# Side-chain chemistry at a nanobody interface with a DUF4166 protein

A surface rich in charged side chains is hard to bind, because each polar group taken out of water needs a new partner. The site studied here, on a DUF4166 domain-containing protein from Pseudomonadota, mixed glutamates and arginines with a few nonpolar residues, mostly on strands and loops. All structures and effects on binding were computed, not measured.

Target sequence: MTQSASLFQQAMGEEFGRLDAVLQRFHRLQGEHELEGRVQTGAPRTLLARLLGLALGTPRTAVEGEIHFELQASPDAETWTRIFPEQVMRSSMHLHQGGLVERLGPARLCFALRAVDGRLHMRLQRLYFLGIPCPGWLAPRIVAEETGVGQRLQFHIEAAVPLIGVVASYRGHLRLPEEKK

Starting nanobody: DVQLVESGGGSVQAGGSLRLSCAASGKNFIIEKMGWFRQAPGKEREGVAAGYADTGKTYYADSVKGRFTVSLDNAENTVYLQMNSLKPEDTALYYCAAVAKVFLPGGFHIWQLYWGQGTQVTVSS

A model of the two together, with the target as the first chain:
């Protein structure tokens, strides 16, 4: 019955319990896990967005196919490896000052997490690129949401940087196995 | 950059065997895992088998369990797929794939997915 709180439980506090059950199951996972699903990706339209995508590991082609997801989770940090049909995106997450910090290549993204009608919404608060704070006029518009449907975690990510364009665009789901007693 | 080269495809009768191999070459990379995918005409590419370089852990699609064996030679950056008891349903273009950590100038690194060109396997009844 007693378990250490997951990274997301710590980041969300009481809001965590308002997430859909499948999202709570996913974000309580500890240790190493592999999940499968389906994904649809979008491609950047500018050279600079493609170069950023290479550095970040975000999708650089428009494709629909299988996604393989590898999780390494502890109460202090999580590593997410998303294997898209054409690319690999790996990021790590930890807490800083009560907020979730995601490191993705040269970028560090600080998020506020909220539960809205059972869905997870991630709102960007700060961005650092190569250790340098991103100025507000260059800050990306980010949609980062997770939704629960049955035993599926549905995800939708869009990130667009002013003057550069879309750097990340993918949506799909991961399937969770039936919970064991 | 990393290149994957498959070999070993061909035609066999049902019940026969084939062994595929795929070698990764290039500079400044470390293989994390290698595996095999296949695509039959008019169908989506599907995963067949994979092996992890660090743990030796393997994965198989349900349709090939007990018939196919994947193995990874870390010293040669080469993955093999031993295909036994082949069925006409195994007819497909087989692709090698690898996830590698690639080191770039300035101490920077990225993770990349690489694909081979594919090798045809045809199983006649």
């Amino acid at each position: 019955m007693t378990q250490s709180a997951s990274l997301f439980q710590q980041a969300m506090g009481e809001e965590f319990g308002r997430l859909d059950a499948v999202l709570q199951r996913f974000h309580r996972l500890q240790g190493e896990h592999e999940l499968e699903g389906r994904v649809q990706t979008g491609a950047p339209r500018t050279l600079l967005a493609r170069l950023l995508g290479l550095a970040l590991g975000t999708p650089r082609t428009a494709v629909e196919g299988e996604i393989h997801f590898e999780l390494q989770a502890s109460p202090d940090a999580e590593t997410w490896t998303r294997i898209f049909p054409e690319q690999v995106m790996r990021s790590s997450m930890h807490l800083h000052q009560g907020g979730l910090v995601e490191r993705l290549g040269p970028a560090r993204l600080c998020f506020a997490l909220r539960a809205v009608d059972g869905r997870l919404h991630m709102r960007l608060q700060r961005l650092y690129f190569l250790g340098i704070p991103c100025p507000g006029w260059l800050a990306p518009r980010i949609v980062a949401e997770e939704t629960g449907v049955g035993q599926r975690l549905q995800f939708h990510i869009e990130a667009a940087v002013p003057l550069i364009g879309v750097v990340a665009s993918y949506r799909g789901h991961l399937r969770l196995p039936e919970e064991k007693k | 950059d990393v290149q994957l080269v498959e070999s070993g495809g061909g035609s066999v009768q049902a019940g026969g065997s084939l062994r595929l191999s795929c070698a990764a070459s290039g500079k400044n990379f470390i293989i994390e895992k290698m595996g095999w995918f296949r695509q039959a005409p008019g169908k989506e590419r599907e995963g067949v088998a994979a092996g992890y370089a660090d743990t030796g852990k393997t994965y198989y699609a349900d349709s090939v369990k007990g018939r196919f064996t994947v193995s990874l030679d870390n010293a040669e950056n080469t993955v093999y797929l031993q295909m036994n008891s082949l069925k006409p349903e195994d007819t497909a273009l087989y692709y090698c794939a690898a996830v590698a950590k690639v080191f770039l100038p300035g101490g920077f690194h990225i993770w990349q997915l690489y694909w081979g060109q594919g090798t045809q396997v045809t199983v006649s009844s």

Numbering is sequential along each chain and follows no antibody scheme. Every change was made in the binder, and the residues it contacted belong to the target.

## 1. Position 113

The first step put lysine in place of Leu113, a CDR3 residue that lay against the target's Glu86 and Gln87. Predicted affinity rose, and the variant became the running best. Lys113 rested on Ile83 and Gln87 and hydrogen-bonded to the Phe84 backbone. Its flexible chain probably preserved packing while adding a donor that leucine lacks.

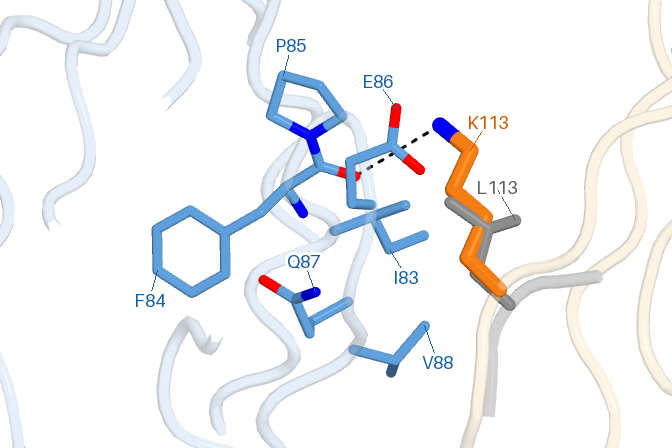
Lysine (orange) in place of Leu113 (gray), with target residues Ile83 to Val88 (blue). Throughout, dashed lines are the polar contacts of just the one model drawn; the discussion ignores those that don't recur across predictions.

## 2. Position 112

Tryptophan was tried in place of Gln112, which hydrogen-bonded from CDR3 to the target's Arg60. The calculation strongly disfavored the change, and it was dropped. No reliable binding geometry emerged, so the loss of a compact polar partner for the arginine is only a possible cause.

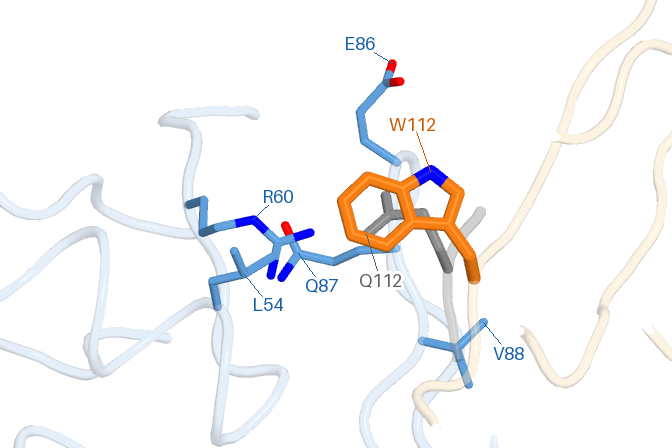
Tryptophan in place of Gln112, with target Leu54, Arg60 and Glu86 to Val88.

## 3. Positions 33 and 110

This step combined tyrosine in place of Lys33 with arginine in place of Ile110. The CDR1 lysine had formed a salt bridge with Glu70, and the CDR3 isoleucine had touched Leu54. The pair was predicted to be severely damaging and was discarded. The complex could not be modelled dependably, and either removing an ion pair or putting charge beside a leucine may have been responsible.

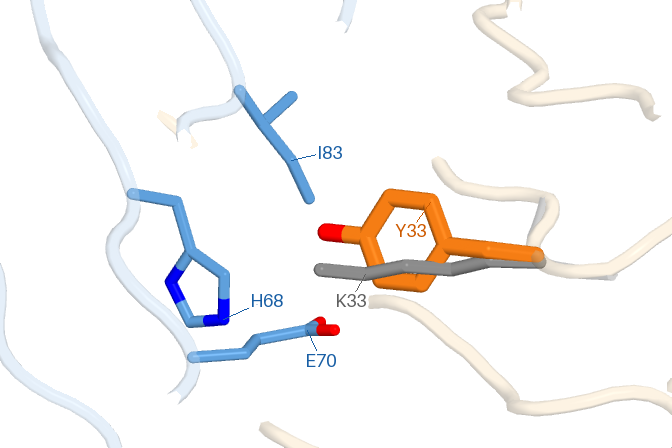
Tyrosine in place of Lys33, overlaid on the earlier design's pose, with target His68, Glu70 and Ile83.

## 4. Position 113

Tyrosine was introduced in place of Lys113, which contacted Ile83, Gln87 and the Phe84 backbone. Predicted affinity fell sharply, so lysine stayed. The binder's placement became uncertain, perhaps because a rigid ring could not follow the lysine's path to the backbone.

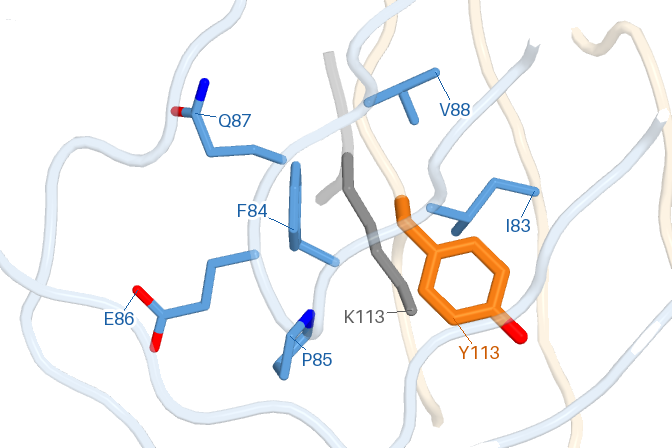
Tyrosine in place of Lys113, with target Ile83 to Val88.

## 5. Position 33

Arginine in place of Lys33 altered the binder's salt-bridge partner for Glu70. This was predicted to weaken binding and was not kept. Arg33 retained the bridge and reached Ile83, while the backbone of binder Gly47 gained a hydrogen bond to Glu66. These contacts do not explain the decline, although the broad guanidinium group may have fitted less comfortably.

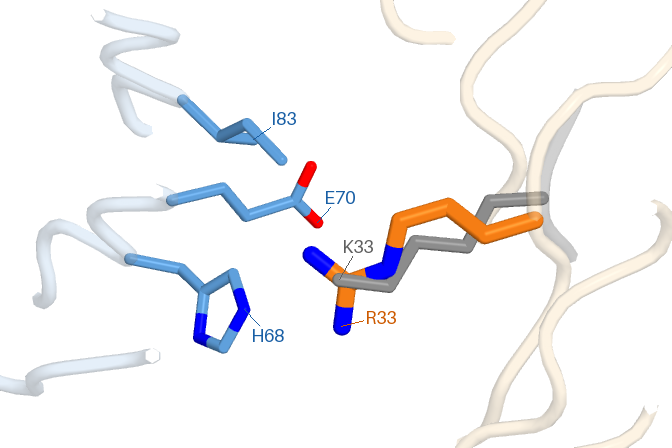
Arginine in place of Lys33, with target His68, Glu70 and Ile83.

## 6. Positions 59 and 111

Arginine in place of Tyr59 was paired with methionine in place of Trp111. The CDR2 tyrosine had touched and hydrogen-bonded to Glu34, and the CDR3 tryptophan had covered Val88 and Arg90. The calculation favored the pair, which entered the running best.

Arg59 formed salt bridges with Glu34 and Glu36, and Met111 kept the tryptophan's partners. Elsewhere, binder Lys57 paired with the target's Glu32, binder Lys101 approached the like-charged Arg90, and binder Gln112 lost its bond to Arg60. A cation plausibly suited the acidic patch, but neither change was tested alone.

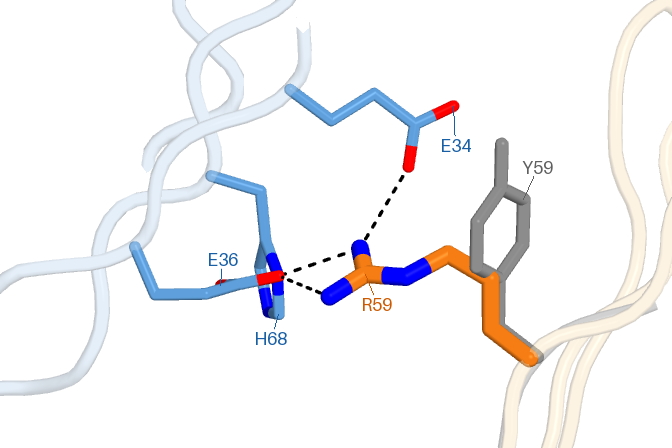
Arginine in place of Tyr59, with target Glu34, Glu36 and His68.

## 7. Position 112

Leucine was tested in place of Gln112, which by then only grazed Arg60 and Val88. The change was predicted to impair binding greatly and was rejected. Leu112 made only faint contact with Glu86, Gln87 and Val88. Binder Met111 gained a backbone hydrogen bond with Val88, but binder Tyr52 stopped packing against Glu34 and Lys113 lost its bond to Phe84. A nonpolar residue here may have shifted the wider interface.

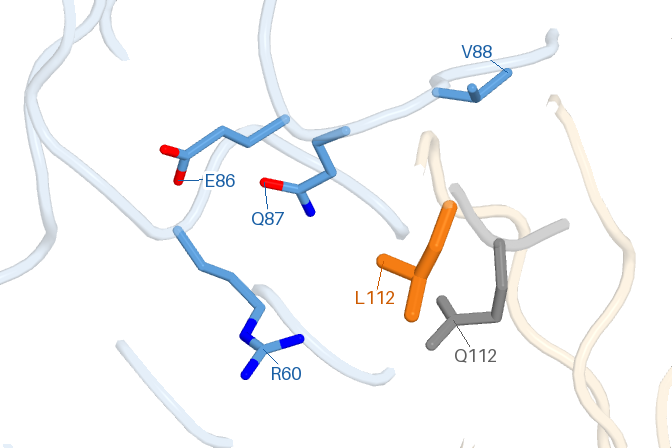
Leucine in place of Gln112, with target Arg60 and Glu86 to Val88.

## 8. Position 113

Valine was placed in the binder in place of Lys113, which now lay along Ile83 and Pro85 while bonding to the Phe84 backbone. Predicted affinity fell, and lysine was retained. Val113 touched Pro85, Glu86 and Gln87 and made a backbone-to-backbone hydrogen bond with Glu86, while binder Gln112 regained Arg60. These gains apparently did not compensate for the lysine's reach to Ile83 and Phe84.

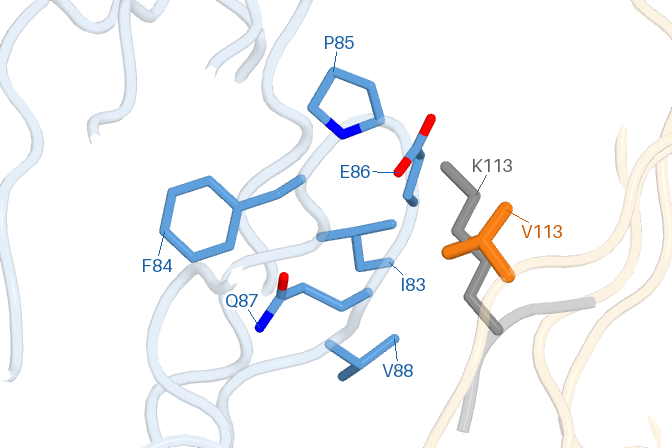
Valine in place of Lys113, with target Ile83 to Val88.

## 9. Positions 32 and 52

The next changes were alanine in place of Glu32 and phenylalanine in place of Tyr52. The binder's CDR1 glutamate had formed a salt bridge with Arg90, while the CDR2 tyrosine had packed against and hydrogen-bonded to Glu34 and Glu70. Together they were strongly disfavored by the calculation, and neither was kept.

Ala32 had no persistent contact, and Phe52 kept only the packing. The loss of polar bonds at both positions probably outweighed any relief from binder Lys101 no longer lying near Arg90.

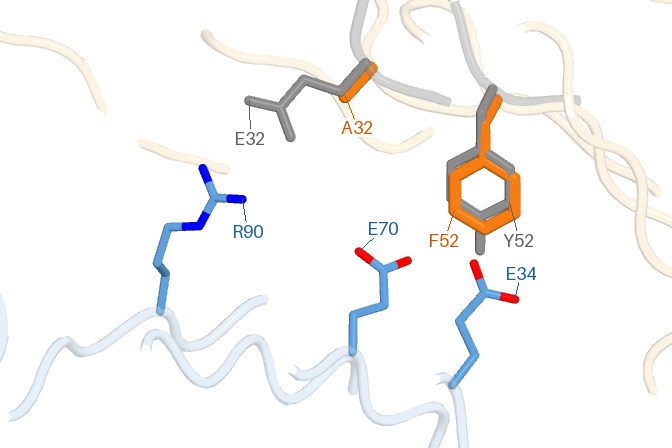
Phenylalanine in place of Tyr52 and alanine in place of Glu32, with target Glu34, Glu70 and Arg90.

## 10. Position 113

Tryptophan was tried in place of Lys113, the binder's contact with Ile83, Pro85 and the Phe84 backbone. It was predicted to be very damaging and was set aside. As with tyrosine, no trustworthy complex resulted, suggesting that this position accommodated large rings poorly.

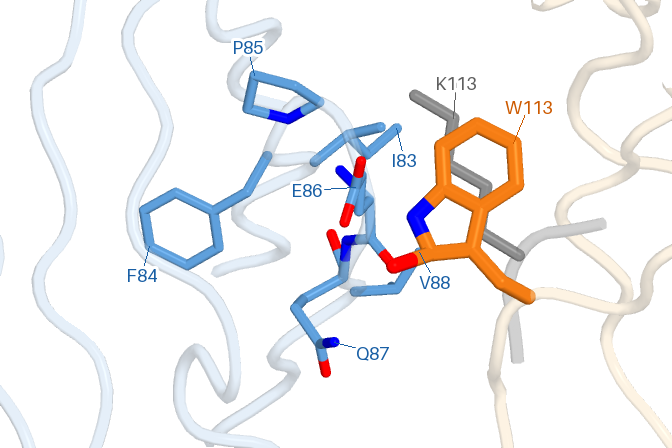
Tryptophan in place of Lys113, with target Ile83 to Val88.

## 11. Positions 52 and 99

Phenylalanine in place of Tyr52, the hydrogen-bond partner of Glu34 and Glu70, was combined with threonine in place of Val99, which rested on Ile83 and Val88 from CDR3. Predicted affinity dropped steeply, and the running best stood. The binding mode was unresolved. Removing a hydroxyl from between carboxylates and adding one at a nonpolar patch could each have contributed.

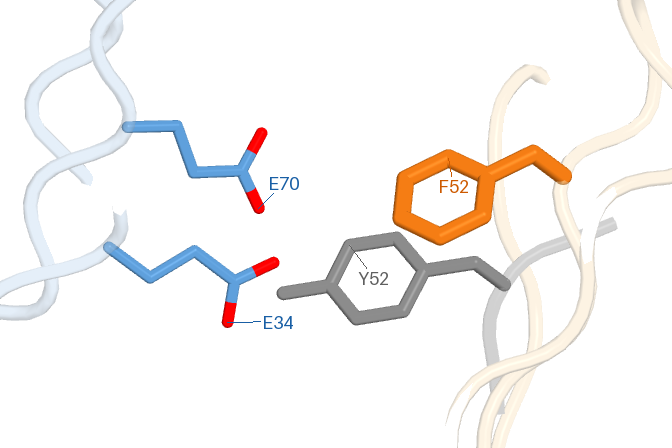
Phenylalanine in place of Tyr52, with target Glu34 and Glu70.

## 12. Position 33

This step put glutamine in place of Lys33, which still formed a salt bridge with Glu70. The change was predicted to strengthen binding and joined the running best. Gln33 hydrogen-bonded to Glu70, binder Gln112 recovered its bond to Arg60, and binder Arg59 lost its bridge to Glu34. A neutral amide may have satisfied Glu70 at a lower desolvation cost than lysine or arginine.

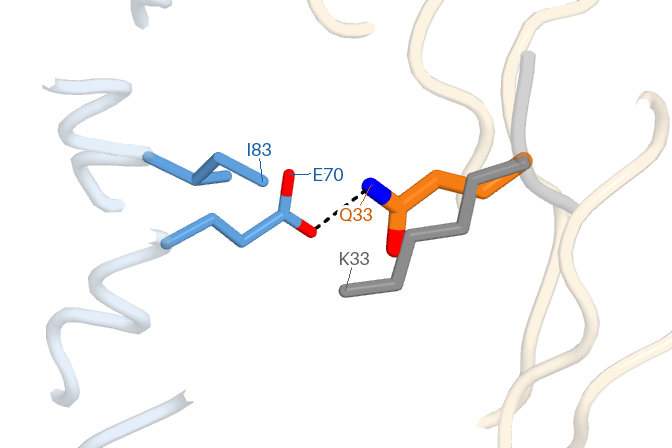
Glutamine in place of Lys33, with target Glu70 and Ile83.

## 13. Position 32

Arginine in place of Glu32 reversed the charge of the binder residue that paired with Arg90. The calculation disfavored it heavily, so glutamate remained. Arg32 sat close to Arg90, where repulsion probably displaced neighbouring contacts. Binder Met111 left Arg90 and Lys113 lost its bond to Phe84, although Gln112 gained one to the Glu86 backbone.

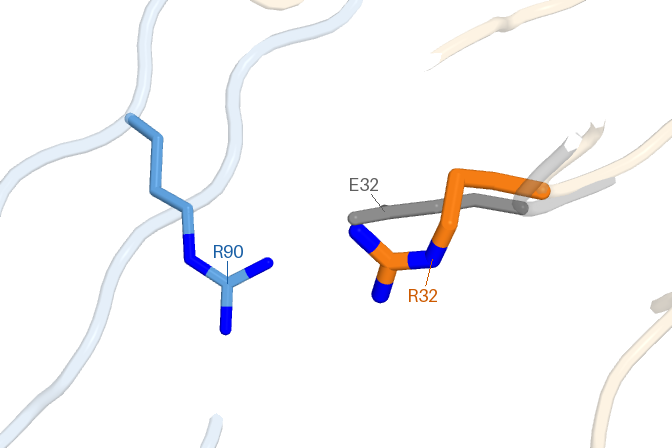
Arginine in place of the binder's Glu32, with target Arg90.

## 14. Positions 52 and 59

Phenylalanine in place of Tyr52 was accompanied by serine in place of Arg59. The tyrosine had been hydrogen-bonding to Glu34, His68 and Glu70, and the arginine had lain against His68 and bonded to it. The pair was predicted to weaken binding greatly and was not adopted. No convincing arrangement was found, possibly because both changes withdrew partners from the same polar patch.

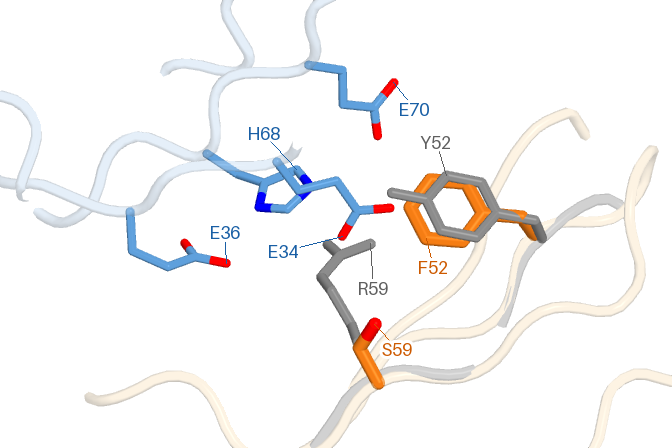
Phenylalanine in place of Tyr52 and serine in place of Arg59, overlaid on the earlier design's pose, with target Glu34, Glu36, His68 and Glu70.

## 15. Position 52

Phenylalanine in place of Tyr52 was then tested alone, removing only the hydroxyl that bonded to Glu34, His68 and Glu70. This was predicted to impair binding, and tyrosine stayed. The ring still lay against both glutamates, and binder Arg59 regained its bridge to Glu34. The hydroxyl therefore seemed valuable in itself, while the larger losses in steps 9, 11 and 14 probably also involved the accompanying changes.

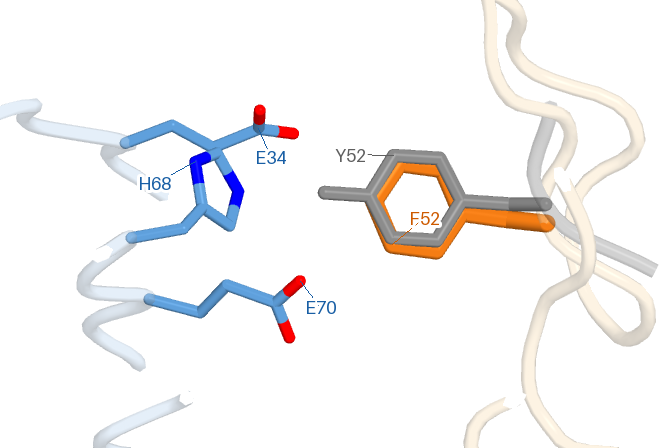
Phenylalanine in place of Tyr52, with target Glu34, His68 and Glu70.

## 16. Position 111

Tyrosine was introduced in place of Met111, which covered Val88 and Arg90. It was predicted to be tolerated, with about the same affinity, and the running best kept methionine. Tyr111 touched the same residues, suggesting that nonpolar coverage mattered more than exact shape.

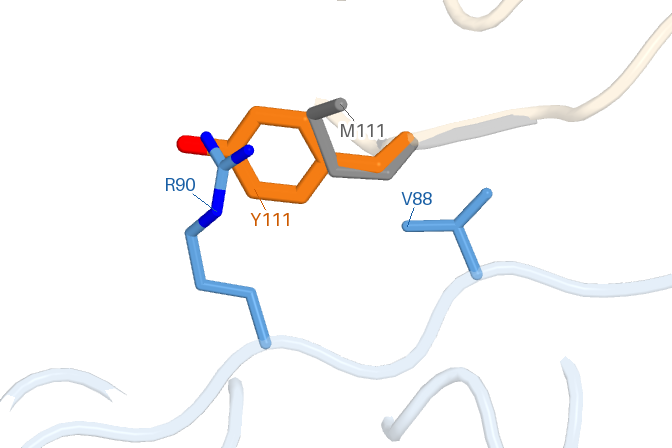
Tyrosine in place of Met111, with target Val88 and Arg90.

## What the predictions favor at this site

The best design overall came from step 12 and differed from the start by Gln33, Arg59, Met111 and Lys113. Its interface was modelled with confidence, and its predicted binding was far stronger than that of the starting nanobody.

Final sequence: DVQLVESGGGSVQAGGSLRLSCAASGKNFIIEQMGWFRQAPGKEREGVAAGYADTGKTRYADSVKGRFTVSLDNAENTVYLQMNSLKPEDTALYYCAAVAKVFLPGGFHIMQKYWGQGTQVTVSS

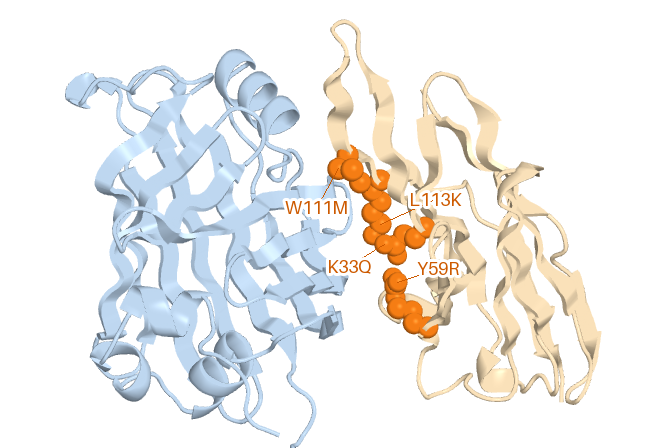
The final complex, with the target pale blue, the binder pale orange and the changed side chains as orange spheres.

On the target's Glu34, His68 and Glu70, the predictions favored hydrogen-bond donors from the binder: tyrosine at 52, neutral glutamine at 33 and, less certainly, arginine at 59. They also favored glutamate at 32 opposite Arg90, glutamine at 112 near Arg60, and a long, flexible lysine at 113 reaching the Phe84 backbone. Methionine or tyrosine served at 111 over Val88, beside a valine at 99 that was never changed alone. Framework contacts from Glu44 to Arg38 and Trp115 to the Pro85 backbone were present but untested.

The calculations argued against a positive charge at 32, arginine at 33, removal of the hydroxyl at 52, leucine or tryptophan at 112, and valine or especially an aromatic ring at 113.